# Tuning a minibinder against a bacterial PIN domain protein

The target is a PIN domain-containing protein from bacteria.

Target sequence: MKYLLDTQCWLWMCATPERLSRRVRSLLRSDEHDFYLSVASAWEIAIKYQLGRLSLPAAPREYVPSRIQQTAVLPLGITLSHVLRVGELPLHHRDPFDRLLVAQAFEEDMTLVSADRPLSAYNVRLIRA

Starting binder: MSRFTREALEAAAREMRNGDDPPPPPSEELLALVDRLERIGPGDPDFHRVLRRFKAAFVRQYGVEEWFRFVAPQ

The predicted pose of the binder on its target:
């Protein structure tokens, strides 16, 4: 199964994994699942760090690639089809990063793993982080 | 420097939470998988597949908290 992590879920994996749900922890016991991190999440992290809204032990240029490898997640690039799919989504949620993750989950046939409660309105496959 | 080495795995097992019972040493499965990760390296097309298997085996033996501690020391 393919799972797409939202930004907060992945930050928890990196620093405070005790916040992850029992369901997410159960998925980690199996070798049948791939976990992805979108480059949109890397971009969101870079923005929040620059604005002083996110504290990291190192700058994102060092932190993000190192943690991608160490958490055994696959980076997911953004394609034109992902971006264009965003404009076809209903207007349930205003966060552009979350809307792009939903679009990517649809286009790539992934289950979204999210701490964000409003995403359930999109009919995307969703599990709570 | 790769964290996925036999030496790092054995050191982590020795450093895992004490109590009166030390944790078991890494299983033969874990040792074989980490040796394979070290040998093939992160540029190999099989690296992620082997890493996924190593993660699953590690979590089964030591639990998810120890996995995250192994891959994300602060």
């Amino acid at each position: 199964m393919k799972y797409l992590l939202d930004t907060q879920c992945w930050l928890w994996m990196c620093a405070t994994p005790e916040r992850l749900s029992r369901r997410v922890r159960s998925l980690l016991r199996s070798d049948e699942h791939d976990f992805y991190l979108s480059v949109a999440s890397a971009w969101e992290i870079a923005i929040k760090y620059q604005l002083g809204r996110l504290s990291l032990p190192a700058a994102p240029r060092e932190y993000v690639p190192s943690r991608i490898q160490q958490t055994a997640v696959l980076p997911l690039g953004i394609t034109l089809s992902h971006v264009l799919r965003v404009g076809e989504l209903p207007l349930h949620h205003r966060d552009p990063f979350d809307r792009l993750l939903v679009a990517q989950a649809f286009e790539e046939d992934m289950t979204l793993v999210s701490a964000d409660r409003p995403l359930s309105a999109y009919n995307v496959r969703l599990i709570r982080a | 420097m790769s964290r996925f080495t036999r030496e790092a795995l054995e050191a982590a097992a020795r450093e895992m939470r004490n109590g009166d019972d030390p944790p078991p040493p890494p299983s033969e499965e874990l040792l074989a998988l980490v040796d394979r990760l070290e040998r093939i390296g992160p540029g190999d097309p099989d690296f992620h597949r082997v890493l996924r298997r190593f993660k699953a085996a590690f979590v089964r033996q030591y639990g998810v908290e120890e996995w995250f501690r192994f891959v994300a020391p602060q």

All structures and outcomes described here were computed, not measured.

## Step 1: R69H

Swapping R69 for histidine in the binder's fourth helix was predicted to be neutral. Neither side chain held a steady contact with the target, and the starting design remained the running best.

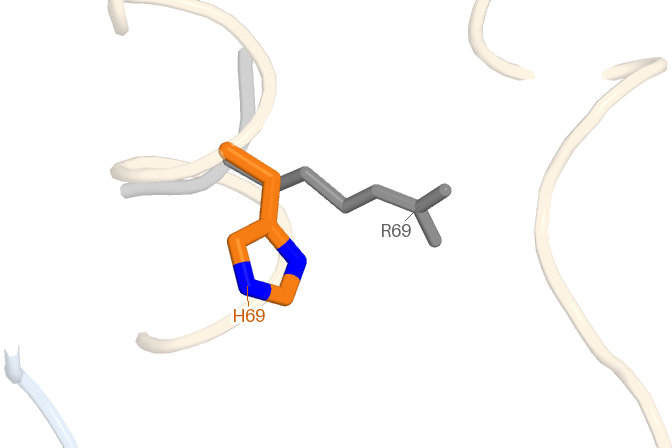
R69H, with no target residue near enough to draw; close-ups show old side chains in gray, new ones in orange and target residues in blue. Dashes in these pictures mark polar contacts in a single prediction; a bond that most other predictions lack is treated as absent in the text.

## Step 2: R53K

R53K, in the third helix, left predicted affinity about level and was not kept. Arginine rested against target D31. Lysine did the same and added a salt bridge, which brought no evident advantage.

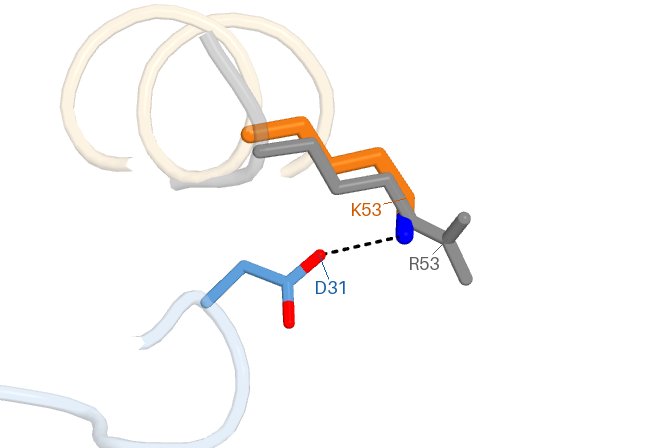
R53K beside target D31.

## Step 3: K55R

K55R, also in the third helix, produced a large predicted gain and became the running best. Lysine had leaned on target L28 and hydrogen-bonded to its backbone. Arginine still touched L28, but also reached target F35 and bonded instead to the backbone of target S30. Its broad, flat tip probably suits this spot because it can lie against hydrophobic groups while donating hydrogen bonds.

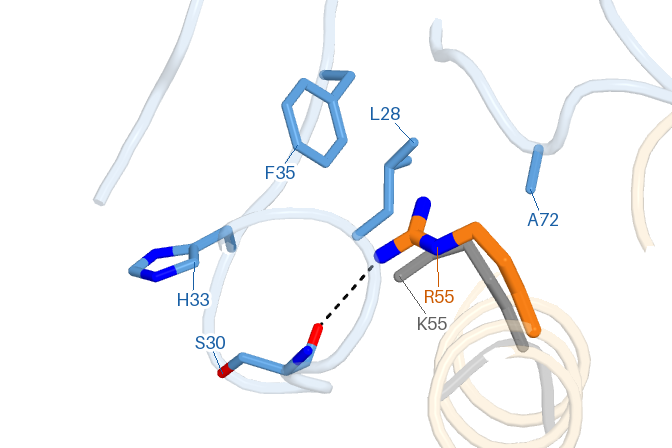
K55R among target L28, S30, H33, F35 and A72.

## Step 4: P42G+E65K

Pairing the loop swap P42G with E65K in the fourth helix was disfavored by the calculation, so both were dropped. Glycine gave up a faint contact with target Q69, while lysine lost glutamate's salt bridge to target R25 and found no steady partner. Either the charge reversal or a floppier loop could have been responsible.

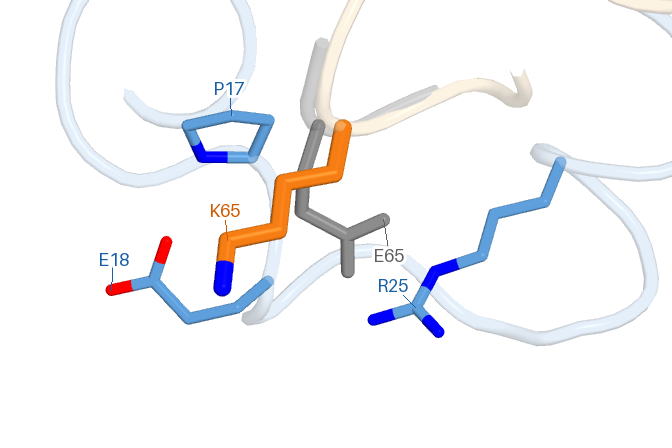
E65K near target P17, E18 and R25.

## Step 5: R3Q+R55K

With R3Q in the N-terminal loop and R55K in the third helix, predicted affinity fell sharply. Glutamine made fuller contact with target Q70, but lysine returned to its old arrangement on target L28, losing F35 and the S30 backbone bond. Given step 3, the reversion was the likely cause, and the running best kept both arginines.

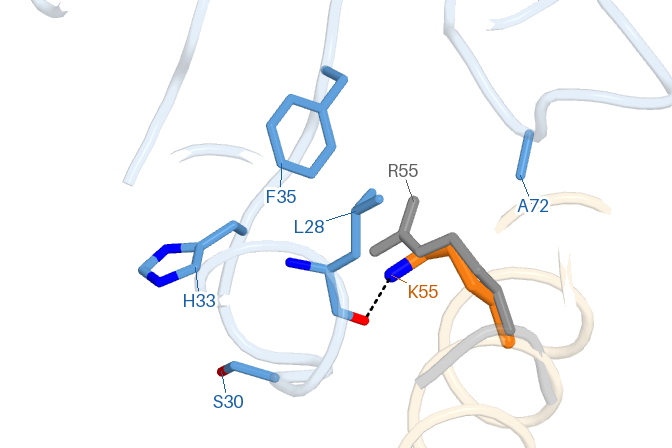
R55K among target L28, S30, H33, F35 and A72.

## Step 6: H48D

H48D, early in the third helix, was predicted to be strongly deleterious and was discarded. Histidine had covered target A72 and L74, whereas aspartate only grazed L74. A short, charged side chain is a poor cover for a hydrophobic patch, and nearby target D34 may also have repelled it.

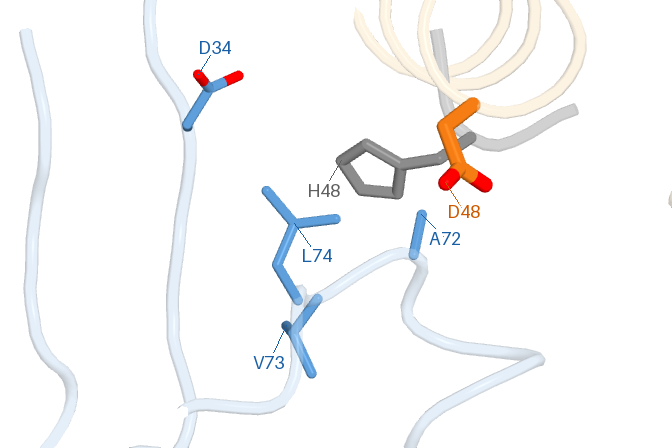
H48D beside target D34, A72, V73 and L74.

## Step 7: E65S

E65S in the fourth helix gave a predicted loss, so glutamate stayed. Its salt bridge to target R25 had given way to a glancing touch from the small, neutral serine. That suggested the charge pair was useful in the design as it then stood.

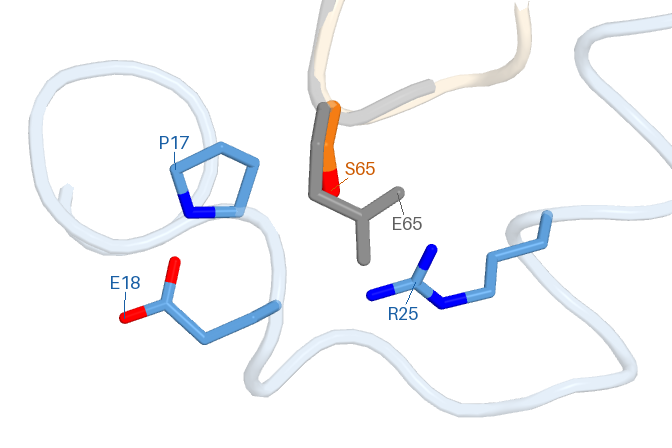
E65S near target P17, E18 and R25.

## Step 8: V71W

V71W, late in the fourth helix, was expected to reduce affinity and was set aside. Valine sat against target Q70, which the much larger tryptophan hardly touched. Binder P73 gained a backbone hydrogen bond to target R67, but this apparently did not make up for the poorer fit.

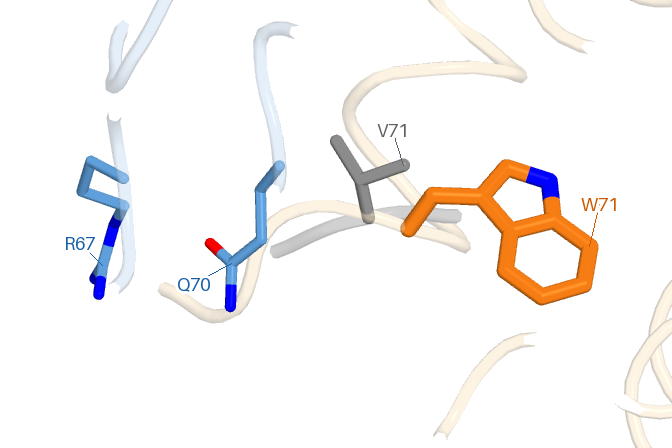
V71W with target R67 and Q70.

## Step 9: R60S

Predicted affinity fell steeply with R60S in the third helix, and the swap was rejected. Arginine had lain along target R29 and hydrogen-bonded to its backbone. Serine, probably too short for either job, only brushed it. Binder R55 also lost its bond to the backbone of target S30.

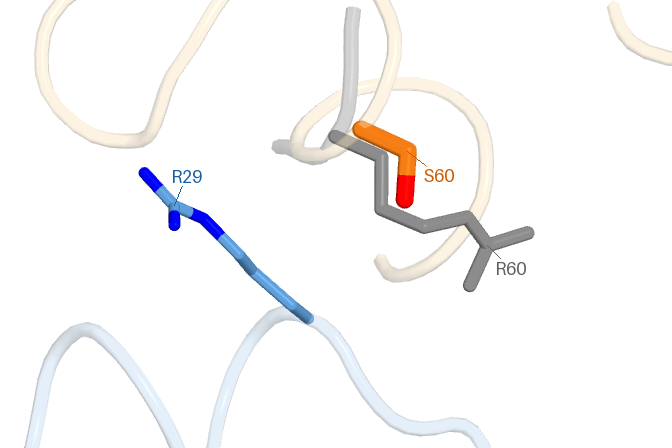
R60S beside target R29.

## Step 10: R60D

R60D, at the same position, brought a large predicted loss, leaving arginine in place. Aspartate formed a salt bridge with target R29, but the packing and backbone hydrogen bond disappeared. Together, the two swaps suggest that reaching the target's backbone mattered more here than complementing the charge of its side chain.

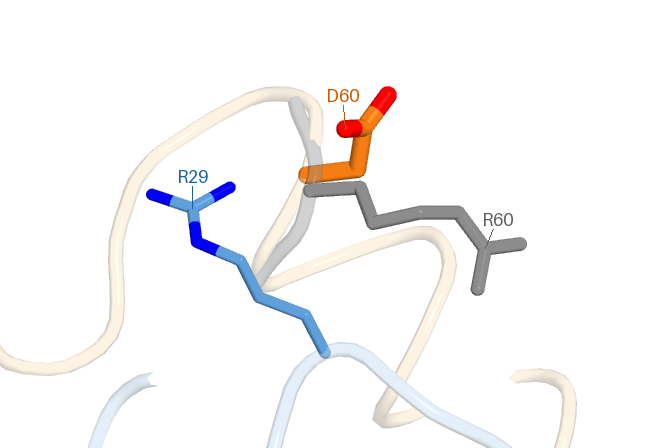
R60D beside target R29.

## Step 11: G19A+W67F

G19A in a loop and W67F in the fourth helix were together favored by the calculation, and both joined K55R in the running best. Their own contacts did not explain why: position 19 had no steady partner before or after, and both aromatic rings merely skimmed target Q70.

Elsewhere, binder R55 moved its hydrogen bond from the backbone of target S30 to that of target A72, and the binder's own A72 replaced its P73 against target R67. The binder may have settled a little differently, though neither swap can be credited alone.

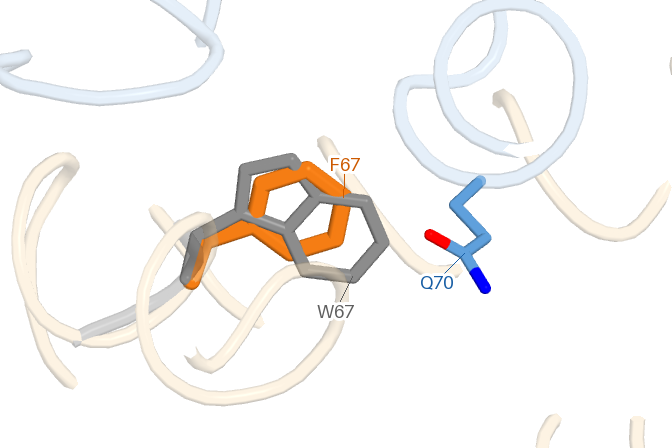
W67F near target Q70.

## Step 12: A56N+Q74F

The calculation strongly disfavored A56N in the third helix combined with Q74F at the C-terminus, and neither was carried forward. Alanine had fitted against target S30 and D31. Asparagine added hydrogen bonds to both and contact with target R29, while phenylalanine lost a faint touch on target R67.

Meanwhile, binder H48 lost a hydrogen bond to target D34, and binder R52 lost its packing and backbone bond with target D31. The larger residue at 56 may have displaced its neighbors, although its effect was not separated from that of Q74F.

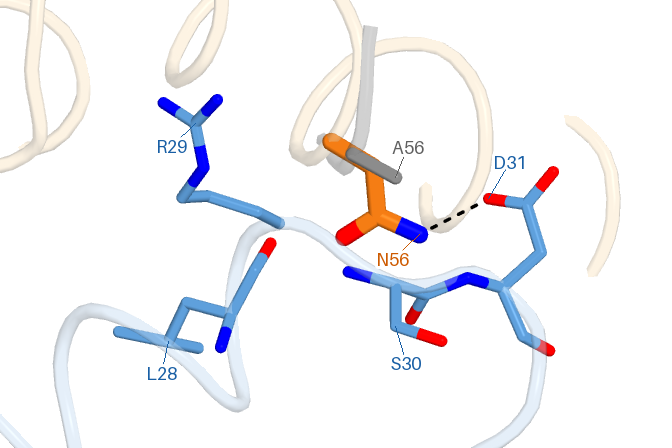
A56N among target L28, R29, S30 and D31.

## Step 13: D44H

The loop swap D44H made no real difference to predicted affinity, and the running best stood. Neither residue engaged the target steadily, so removing the negative charge broke no lasting interface contact.

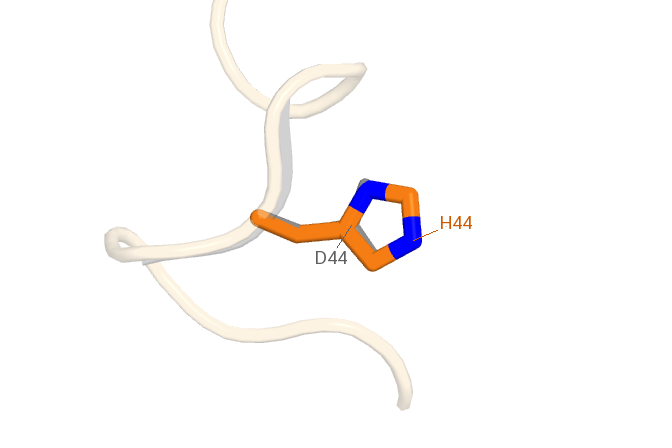
D44H, with no target residue close enough to show.

## Step 14: L37A

L37A, in the second helix, was predicted to be beneficial and entered the running best. Neither leucine nor alanine had a steady target contact, so the effect was presumably indirect.

Binder F4 gained contact with target Q70 and binder H48 with target V73. Binder L51 shifted from target A72 to Q69, while binder A72 left target R67. A smaller side chain may have let the helices repack and present a better-fitting face.

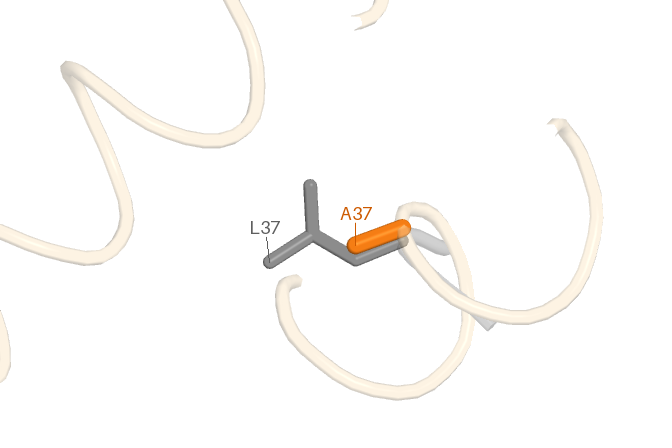
L37A, with no target residue within drawing range.

## Step 15: L51N

Predicted affinity fell with L51N in the third helix, so leucine was retained. Asparagine traded packing against target Q69 for a hydrogen bond to its backbone. Binder H48 also lost target A72 and V73, and binder E65 lost target P17. Leucine's nonpolar bulk seemed to be worth more than the new bond.

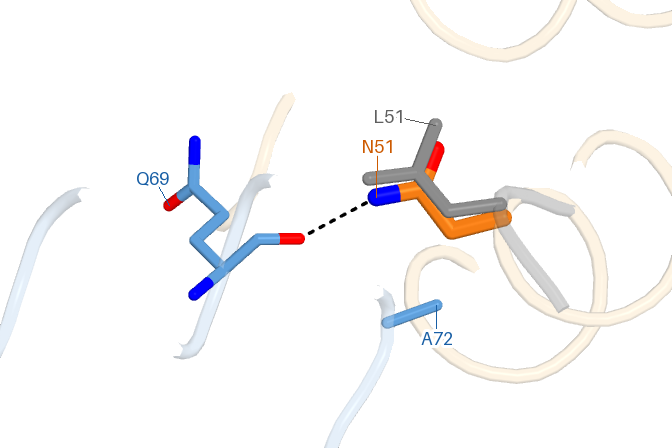
L51N with target Q69 and A72.

## Step 16: F68D

F68D in the fourth helix was expected to reduce affinity greatly and was not adopted. Phenylalanine had nestled among target M13, P17, L28 and T71. The variant could not be placed reliably on the target, so its contacts are unknown, but a charge would plausibly be costly to bury in this largely hydrophobic patch.

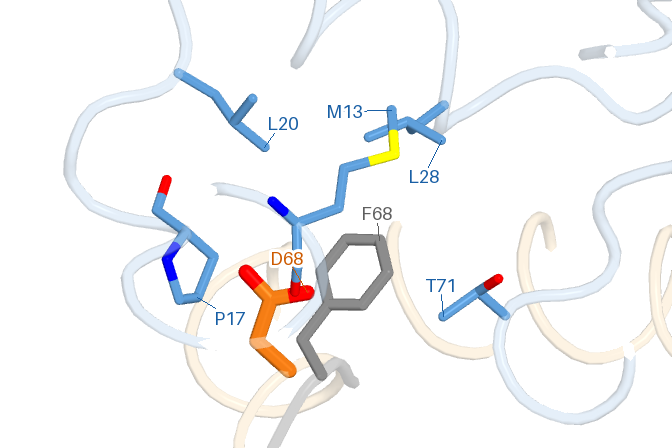
F68D overlaid on the earlier design's pose, with target M13, P17, L20, L28 and T71.

## Step 17: V59D+V64F

V59D in the third helix plus V64F in the fourth caused a large predicted loss, and both valines stayed. Binder V59 had touched target L28 and R29, and binder V64 target R25 and L28. No trustworthy bound arrangement emerged for the variant. Added charge, added bulk or both may have spoiled the fit around L28.

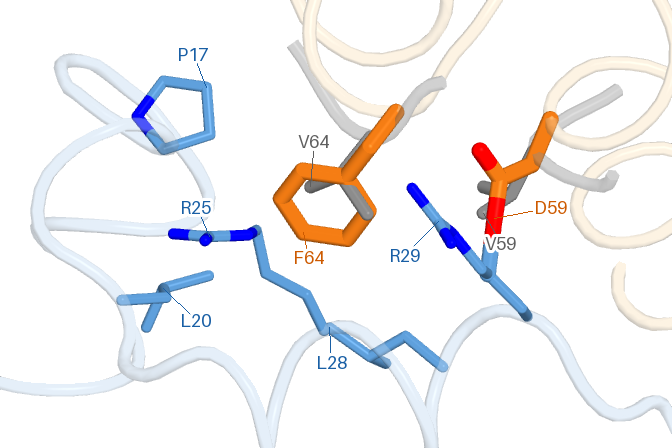
V59D+V64F near target P17, L20, R25, L28 and R29.

## Step 18: E65S

Tried again on the updated running best, E65S was predicted to be neutral and was not kept. Here glutamate still formed its salt bridge to target R25, but also pressed against target P17 and the like-charged E18. Serine only grazed these residues. Relief from repulsion may have offset the lost attraction, which would explain the difference from step 7.

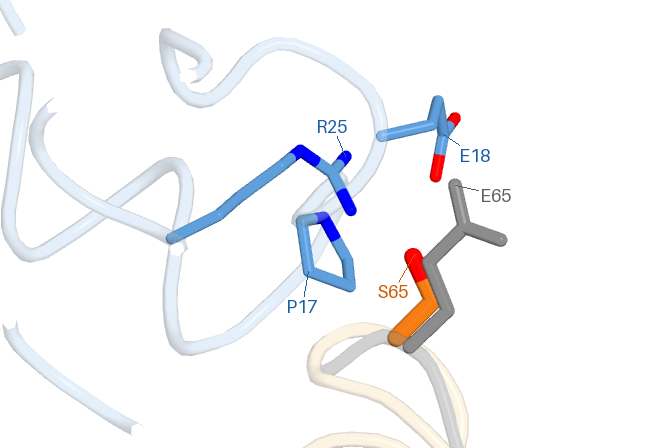
E65S with target P17, E18 and R25.

## The final design: G19A+L37A+K55R+W67F

The overall best was the design from step 14. It showed a large predicted gain over the start, and its interface was modelled with confidence.

Final binder: MSRFTREALEAAAREMRNADDPPPPPSEELLALVDRAERIGPGDPDFHRVLRRFRAAFVRQYGVEEFFRFVAPQ

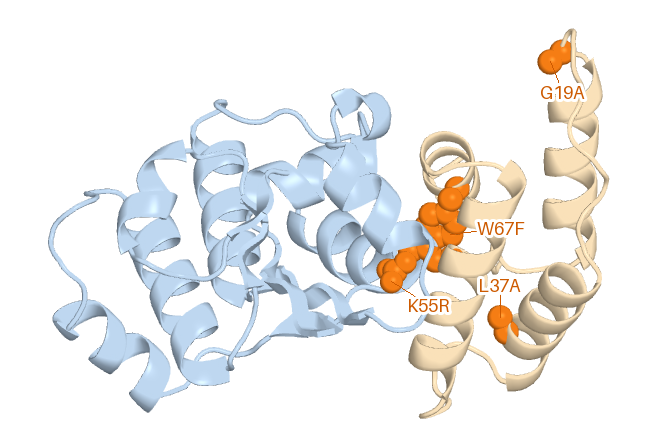
The final complex, with the target in pale blue, the binder in pale orange and side chains that differ from the start as orange spheres.

## What this target wants from a binder

The predictions favor an interface carried by the binder's third and fourth helices, with hydrophobic cover around target L28: an aromatic ring at binder position 68 and compact valines at 59 and 64. They also favor arginine at 55 and 60, where a long side chain can both pack and hydrogen-bond to the target's backbone.

Binder H48 over target A72 to L74, binder L51 against target Q69 and binder V71 against target Q70 were each preferred to the one alternative tried. Binder R52 paired with target D34 but was never varied, and position 53 accepted either arginine or lysine. The value of binder E65 depended on the surrounding design.

The calculations argue against aspartate at 48, 60 or 68, serine at 60 and tryptophan at 71. Less certainly, since those swaps came in pairs, they warn against charge at 59 and extra bulk at 56 or 64. A new polar bond tended not to pay when it displaced existing packing, while some swaps with little or no target contact raised predicted affinity.